Substitutions in a minibinder against 4-hydroxy-tetrahydrodipicolinate synthase

The target was 4-hydroxy-tetrahydrodipicolinate synthase from Actinomycetes.

Target sequence: MKYAVPDAARFGAFARDAGLERFVWVAGLAELYAPSYFATGATGFTSGLVNVAPAVSLDMLEALRAGDYVAAMKVWERIRRFEELRAEEQSANNVTVIKEALSVLGLCRREVRAPSRVLPEARRTEVAEQIAAWAL

Starting binder: GPARFRIRLFEEDDRLRAVVTPLNAEAAEIFGTTGFLFTDDRGRLVAILLFRDDDGRPRSNTITRPR

Folding the sequences together gives this model.
């Protein structure tokens, strides 16, 4: 069951009212929300970042499954700006930011389908800076 | 409403493979920009990557870390 409301207390109540044991509860708002949702009962999360840097997403999962929130928040700080870029304009740039990151890594072309568009140069520069800072 | 996916996991030649099917329009809209991170019943850390191939068909890849 994927839950995508940005309110971890409401997620926790909803999961318990529906029967916590009836489902595997997956936090639906990616790495920025995964730590708070794990605190209220999630045991997995969704991710766009995983398509660009799967090792970083797995590092987050590993820390959260171990209950190591210090380590989880270190991952969170490394990827915060990238995730904010994905969420801009109510996530209108989500796919575009992922494809830009893959283009920076040489893994696909920058082209996107309408209604998506190629990121402005300043945002493309920020994506490249974030990828470089991760030292993949 | 919430995006809903069906995930089927298969053991194949000591590898974990996944088939992911979007079950509603919300899931189909974000397919290829969403992956899943969870622990399977053997304790492995699992990442499922969703993407669309060059023909637009939904595809997935699975990455694990052993326990």
């Amino acid at each position: 069951m994927k839950y995508a409301v940005p309110d971890a207390a409401r997620f926790g109540a909803f999961a318990r009212d529906a029967g916590l044991e009836r489902f595997v509860w997956v936090a639906g708002l990616a790495e920025l929300y995964a730590p708070s949702y794990f605190a209220t009962g999630a045991t997995g999360f969704t991710s766009g970042l995983v398509n660009v840097a799967p090792a970083v997403s797995l590092d987050m999962l590993e820390a959260l499954r171990a209950g190591d929130y210090v380590a989880a928040m270190k991952v969170w700080e490394r990827i915060r700006r990238f995730e904010e870029l994905r969420a801009e304009e109510q996530s209108a740039n989500n796919v575009t930011v992922i494809k830009e990151a893959l283009s920076v890594l040489g893994l696909c072309r920058r082209e996107v389908r309408a209604p998506s568009r190629v990121l402005p140069e300043a945002r493309r520069t920020e994506v490249a800076e974030q990828i470089a800072a991760w030292a993949l | 409403g919430p995006a809903r996916f069906r995930i089927r996991l298969f053991e194949e030649d000591d590898r974990l493979r996944a088939v992911v099917t979007p079950l509603n329009a919300e899931a189909a809209e974000i397919f290829g920009t969403t992956g899943f991170l969870f622990t399977d019943d053997r304790g492995r850390l699992v990442a499922i990557l969703l993407f669309r191939d060059d023909d637009g068909r939904p595809r997935s890849n699975t990455i694990t870390r052993p326990r």

Every structure and binding effect here came from a prediction model, so they are presumably reasonable guesses rather than measurements.

Trial 1 applied L45->N + P66->D to the starting binder, the initial reference. Binder L45 lay against target L61 and E62, while P66 had no lasting contact. Predicted binding was essentially unchanged, and the reference stayed. N45 kept L61 and traded the E62 contact for a hydrogen bond to target R65, which may have evened out. D66 stayed clear of the target.

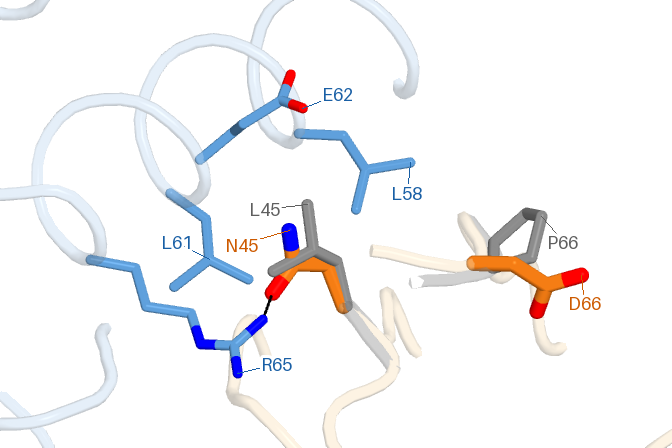
L45->N + P66->D near target L58, L61, E62 and R65, with old side chains gray, new ones orange and target residues blue. The close-ups each come from a single predicted structure, whose polar contacts are dashed; the discussion ignores those that don't recur across predictions.

Trial 2 was E26->A + T64->A, in the binder's helix and fifth strand respectively. Neither residue engaged the target. The pair was predicted to boost binding and became the reference. The alanines made no contacts either, so the interface did not explain the gain. Alanine suits helices, and an effect on the binder's own fold was possible.

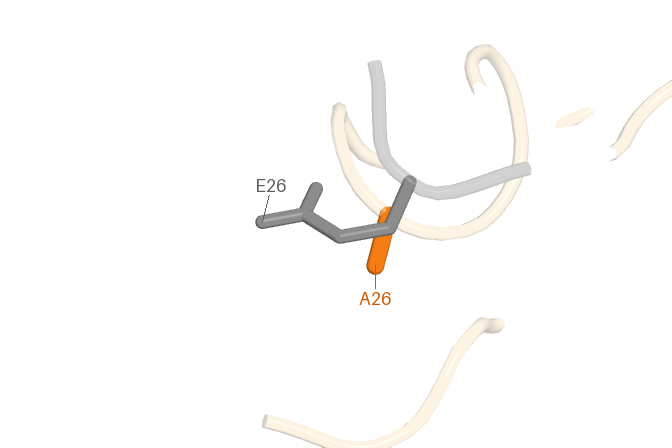
E26->A, with the old binder laid onto the new pose and no target residue close enough to draw.

Trial 3 combined F36->Y + L45->M. Binder F36, in the third strand, rested on target T46, and L45, in the fourth, met target L61, E62 and R65. The predicted effect was negative. Both replacements kept those partners. Elsewhere, binder G43 gained a backbone hydrogen bond to target R65 and binder D54 a salt bridge to target K99, while binder T39 stopped leaning on that arginine and binder L50 lost its backbone bond to target N51. These mixed changes pointed to no clear cause.

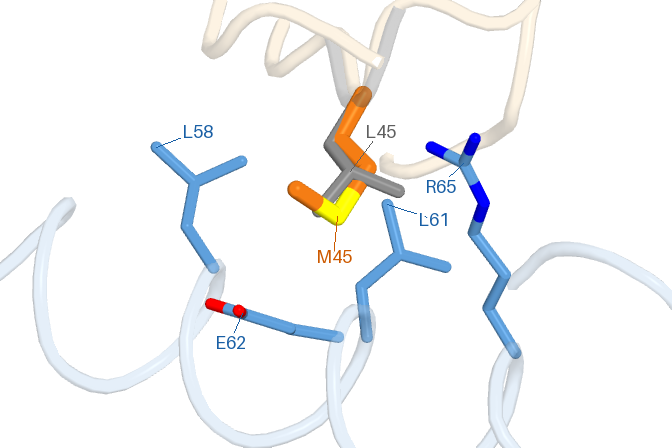
L45->M beside target L58, L61, E62 and R65.

Trial 4 was F38->I + R65->N. Binder F38 only grazed target V24, T43, G44 and L61. Binder R65, in the fifth strand, formed salt bridges with target D59 and E62, lay along L58 and hydrogen-bonded to the A55 backbone. The variant was inferior by the score. I38 remained marginal, N65 held none of the arginine's partners, and the binder's contacts with target N51 thinned. A short, neutral amide probably could not replace a long cation at this acidic patch, although I38 may have contributed.

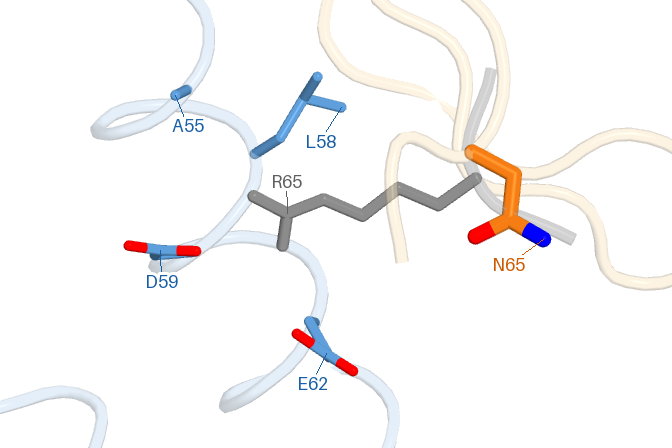
Binder R65->N with target A55, L58, D59 and E62.

Trial 5 introduced L49->I + P58->R. Binder L49, in the fourth strand, touched target V50 and N51, while P58 had no target partner. Predicted binding improved, and both substitutions entered the reference. I49 added target P54, binder F51 settled against target I98 and K99, and binder D54 paired with K99. R58 stayed off the interface. Beta-branched isoleucine suits a strand, and removing proline can regularize one, so either substitution could have seated the sheet better.

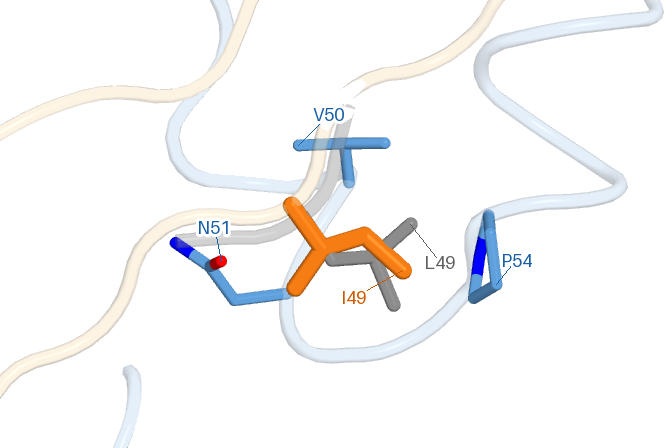
L49->I among target V50, N51 and P54.

Trial 6 tested F36->S + A47->V. Binder F36 sat on target T46, and A47, in the fourth strand, faced target L58. The predicted effect was strongly negative. The model could not place the binder reliably, leaving no new contacts to interpret. Loss of the aromatic ring and crowding at position 47 were both plausible causes.

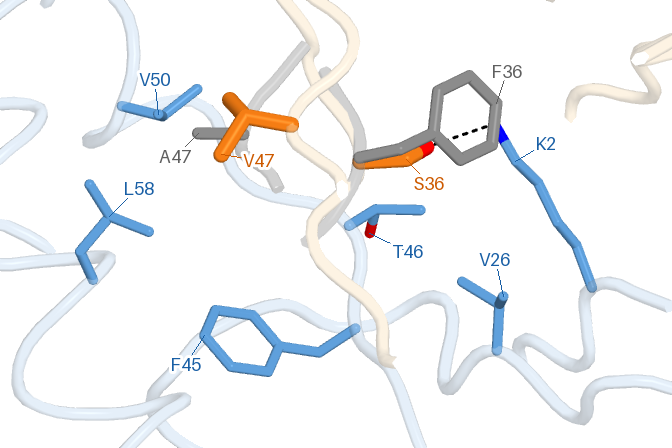
F36->S + A47->V with target K2, V26, F45, T46, V50 and L58.

Trial 7 made F36->H + A47->P, again changing the binder residues next to target T46 and L58. Predicted binding was greatly reduced. Here too the binder's placement was uncertain. Proline lacks the backbone NH used in strand pairing and histidine is more polar than phenylalanine, but their effects could not be separated.

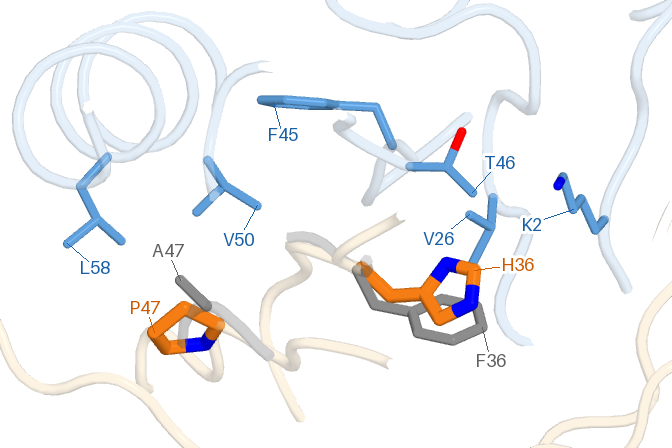
F36->H + A47->P with target K2, V26, F45, T46, V50 and L58.

Trial 8 was T34->Y + F51->S. Binder loop residue T34 touched target T46 and hydrogen-bonded to the S47 backbone. Binder F51, in the fourth strand, covered target N51, I98, K99 and L102. The pair was predicted to diminish binding. Y34 leaned on S47 without the hydrogen bond, S51 only brushed target N51, and the salt bridge from binder D54 to target K99 disappeared. Giving up a polar anchor and a broad nonpolar contact together likely accounted for the decline.

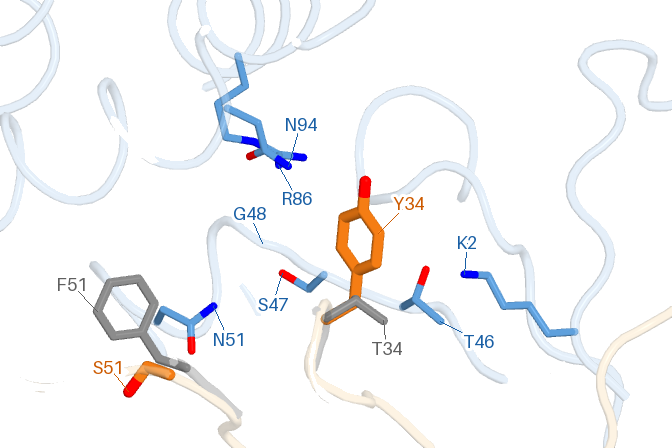
T34->Y + F51->S with target K2, T46, S47, G48, N51, R86 and N94.

Trial 9 paired I48->D + F51->I. Binder I48 had only a glancing contact with target V50, whereas F51 spanned target N51, I98, K99 and L102. This design was far inferior by the score. D48 made no contact, I51 retained only N51, and binder T39 came off target R65. Isoleucine apparently lacked the ring's reach, and aspartate, a poor strand former, may also have unsettled the binder's sheet.

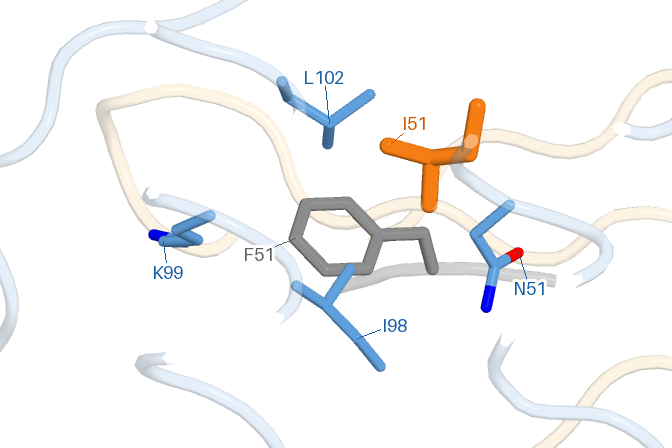
F51->I with target N51, I98, K99 and L102.

Trial 10 combined F51->L + R65->N, replacing the binder's ring against target N51, I98, K99 and L102 and its arginine against target A55, L58, D59 and E62. Predicted binding was sharply reduced. L51 reached only N51, and N65 again had no partner. Hydrogen bonds from binder T39 and L50 were lost, though G43 gained one. Since serine, isoleucine and leucine all missed I98, K99 and L102, hydrophobicity alone seemed insufficient at position 51 in this pose. The lost salt bridges probably added to the cost.

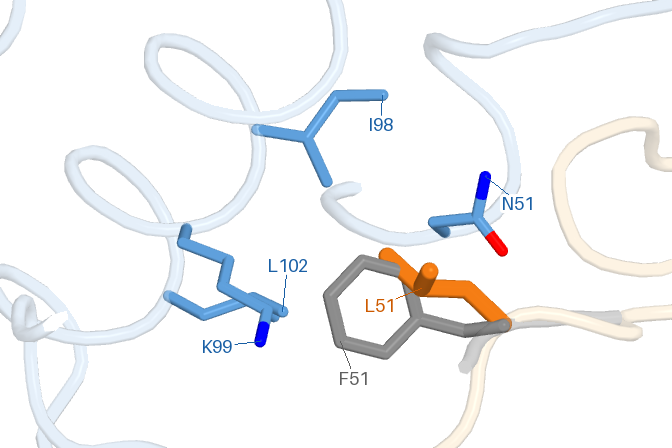
F51->L with target N51, I98, K99 and L102.

Trial 11 was T34->L + D55->Y, both in binder loops. T34 contacted target T46 and the S47 backbone, and D55 skimmed target R113. The predicted effect was negative. L34 kept T46 but lost the hydrogen bond, Y55 merely grazed target R110, and binder L50 lost its backbone bond to target N51. As with tyrosine at position 34, the missing threonine hydroxyl was a reasonable suspect.

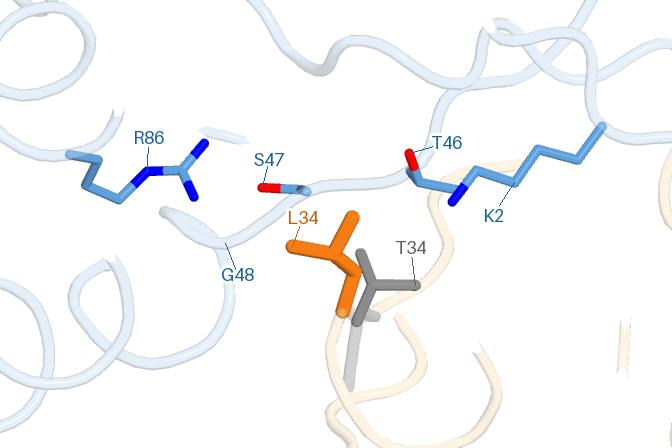
T34->L with target K2, T46, S47, G48 and R86.

Trial 12 made A47->V + I48->V. Binder A47 met target L58, and I48 lightly touched target V50. These modest changes were predicted to diminish binding severely. V47 contacted both V50 and L58, and V48 neither. Binder G43 gained a backbone bond to target R65, but I49 lost target N51 and P54, and T34 lost its bond to target S47. Valine at 47 may have wedged the surfaces apart, which would also fit trial 6, though it was never tested alone.

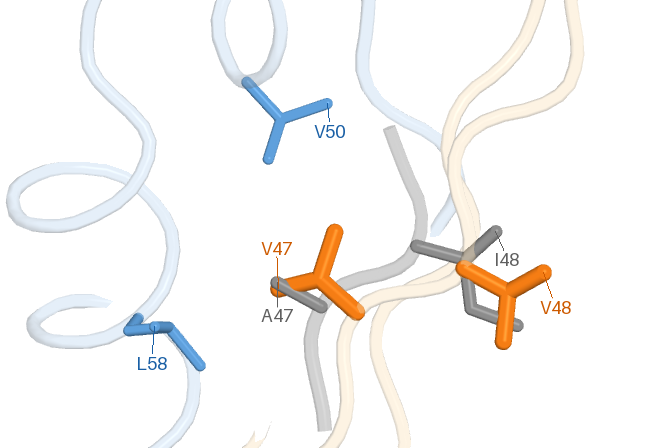
A47->V + I48->V next to target V50 and L58.

Trial 13 introduced G32->D + S60->A, in a binder loop and the fifth strand. Neither old residue had a persistent target contact. The variant was superior by the score and became the reference. D32 formed a salt bridge with target K99, while A60 remained out of contact. The pose also shifted: binder A3 and F5 paired backbone to backbone with target A27 and W25, and binder P2 moved from target F14 to V26. Binder T34 released target T46 and S47. The charge pair and added strand pairing likely outweighed those losses, though neither substitution could be credited individually.

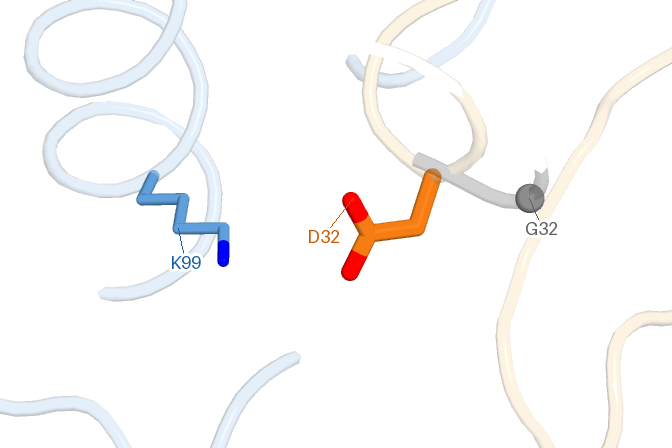
G32->D with target K99, the old binder laid onto the new pose.

Trial 14 tested F10->H + F38->V. Binder F10, in the first strand, lay on target L20, and F38 now rested on target W25. The predicted effect was heavily negative. H10 lost contact, and V38 only skimmed target V26 and L61. The pose moved, returning binder F36 to target T46 and undoing the backbone pairing with target W25 and A27. One or both phenylalanines probably helped hold that pairing in place through nonpolar contact.

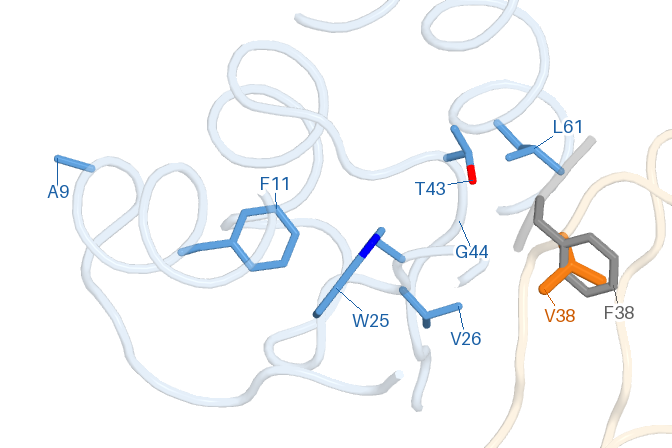
F38->V with target A9, F11, W25, V26, T43, G44 and L61.

Trial 15 was R8->E + L23->D. Binder R8, in the first strand, lay against target R22 despite their like charges, and binder loop residue L23 touched target V24. Predicted binding was much reduced. Neither acid engaged the target, the pose shifted, and the pairing with target W25 and A27 was lost. Reversing the charge thus produced no salt bridge with R22. Putting aspartate where leucine had met valine may have been costly, as may losing arginine's long aliphatic stem.

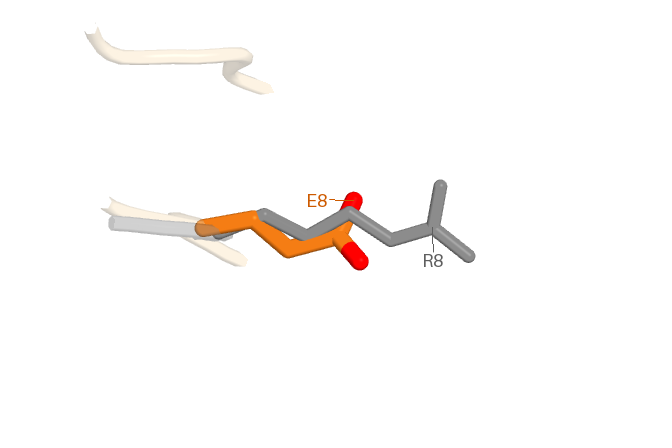
R8->E, with the old binder laid onto the new pose and no target residue close enough to draw.

Trial 16 combined G35->V + I49->Q. Binder G35, in the third strand, paired with the backbone of target S47, and I49 contacted target V50, N51 and P54. The result was far inferior by the score. V35 kept the backbone bond and added target V50, but Q49 only brushed N51. The binder shifted and lost its pairing with target W25 and A27. Extra bulk at 35 and a polar group at the largely nonpolar site around 49 could each have displaced it.

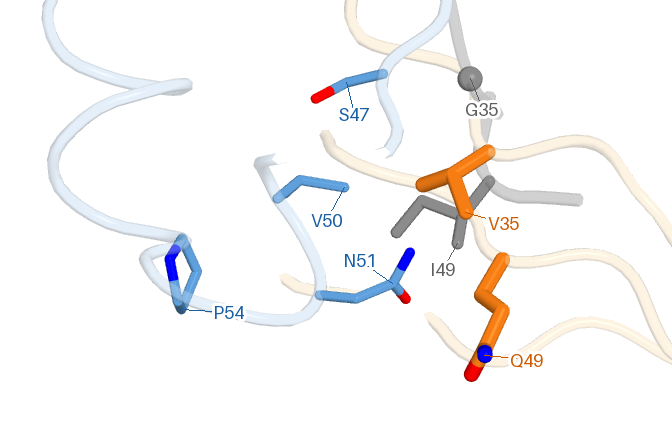
G35->V + I49->Q with target S47, V50, N51 and P54.

The best design overall came from trial 13 and carried E26->A + G32->D + L49->I + P58->R + S60->A + T64->A. It was far superior to the start by the score, with a confidently predicted interface.

Final binder: GPARFRIRLFEEDDRLRAVVTPLNAAAAEIFDTTGFLFTDDRGRLVAIILFRDDDGRRRANTIARPR

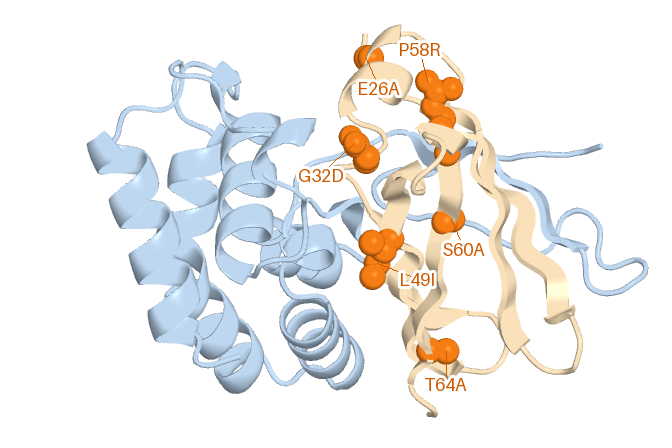
The whole final complex, with the target pale blue, the binder pale orange and side chains that differ from the start as orange spheres.

For this target, the predictions favored backbone pairing along two stretches: binder A3, F5, I7, L9 and E11 with target A27, W25, F23, E21 and G19, and binder G35, L37 and T39 with target S47, F45 and T43. They favored nonpolar side chains around that pairing, with binder I7 and L9 on target F23, F10 on target L20, L23 on target V24, and F36 and F38 on target W25. Binder L37, I49 and I63 covered the helical surface formed by target V50, P54, L58 and L61, with a small alanine at 47. The preferred charges were an arginine at binder 65 for target D59 and E62 and an aspartate at binder 32 for target K99.

The predictions disfavored variants with valine or proline at binder 47, valine at 35, polar replacements at 10, 23 or 49, or asparagine at 65. Binder F51 and the T34 hydroxyl appeared useful mainly in the earlier pose, while position 45 tolerated asparagine there. Because substitutions always came in pairs, these preferences remained inferences, but designs generally fared best in the predictions when they preserved the strand pairing and the close fit beside it.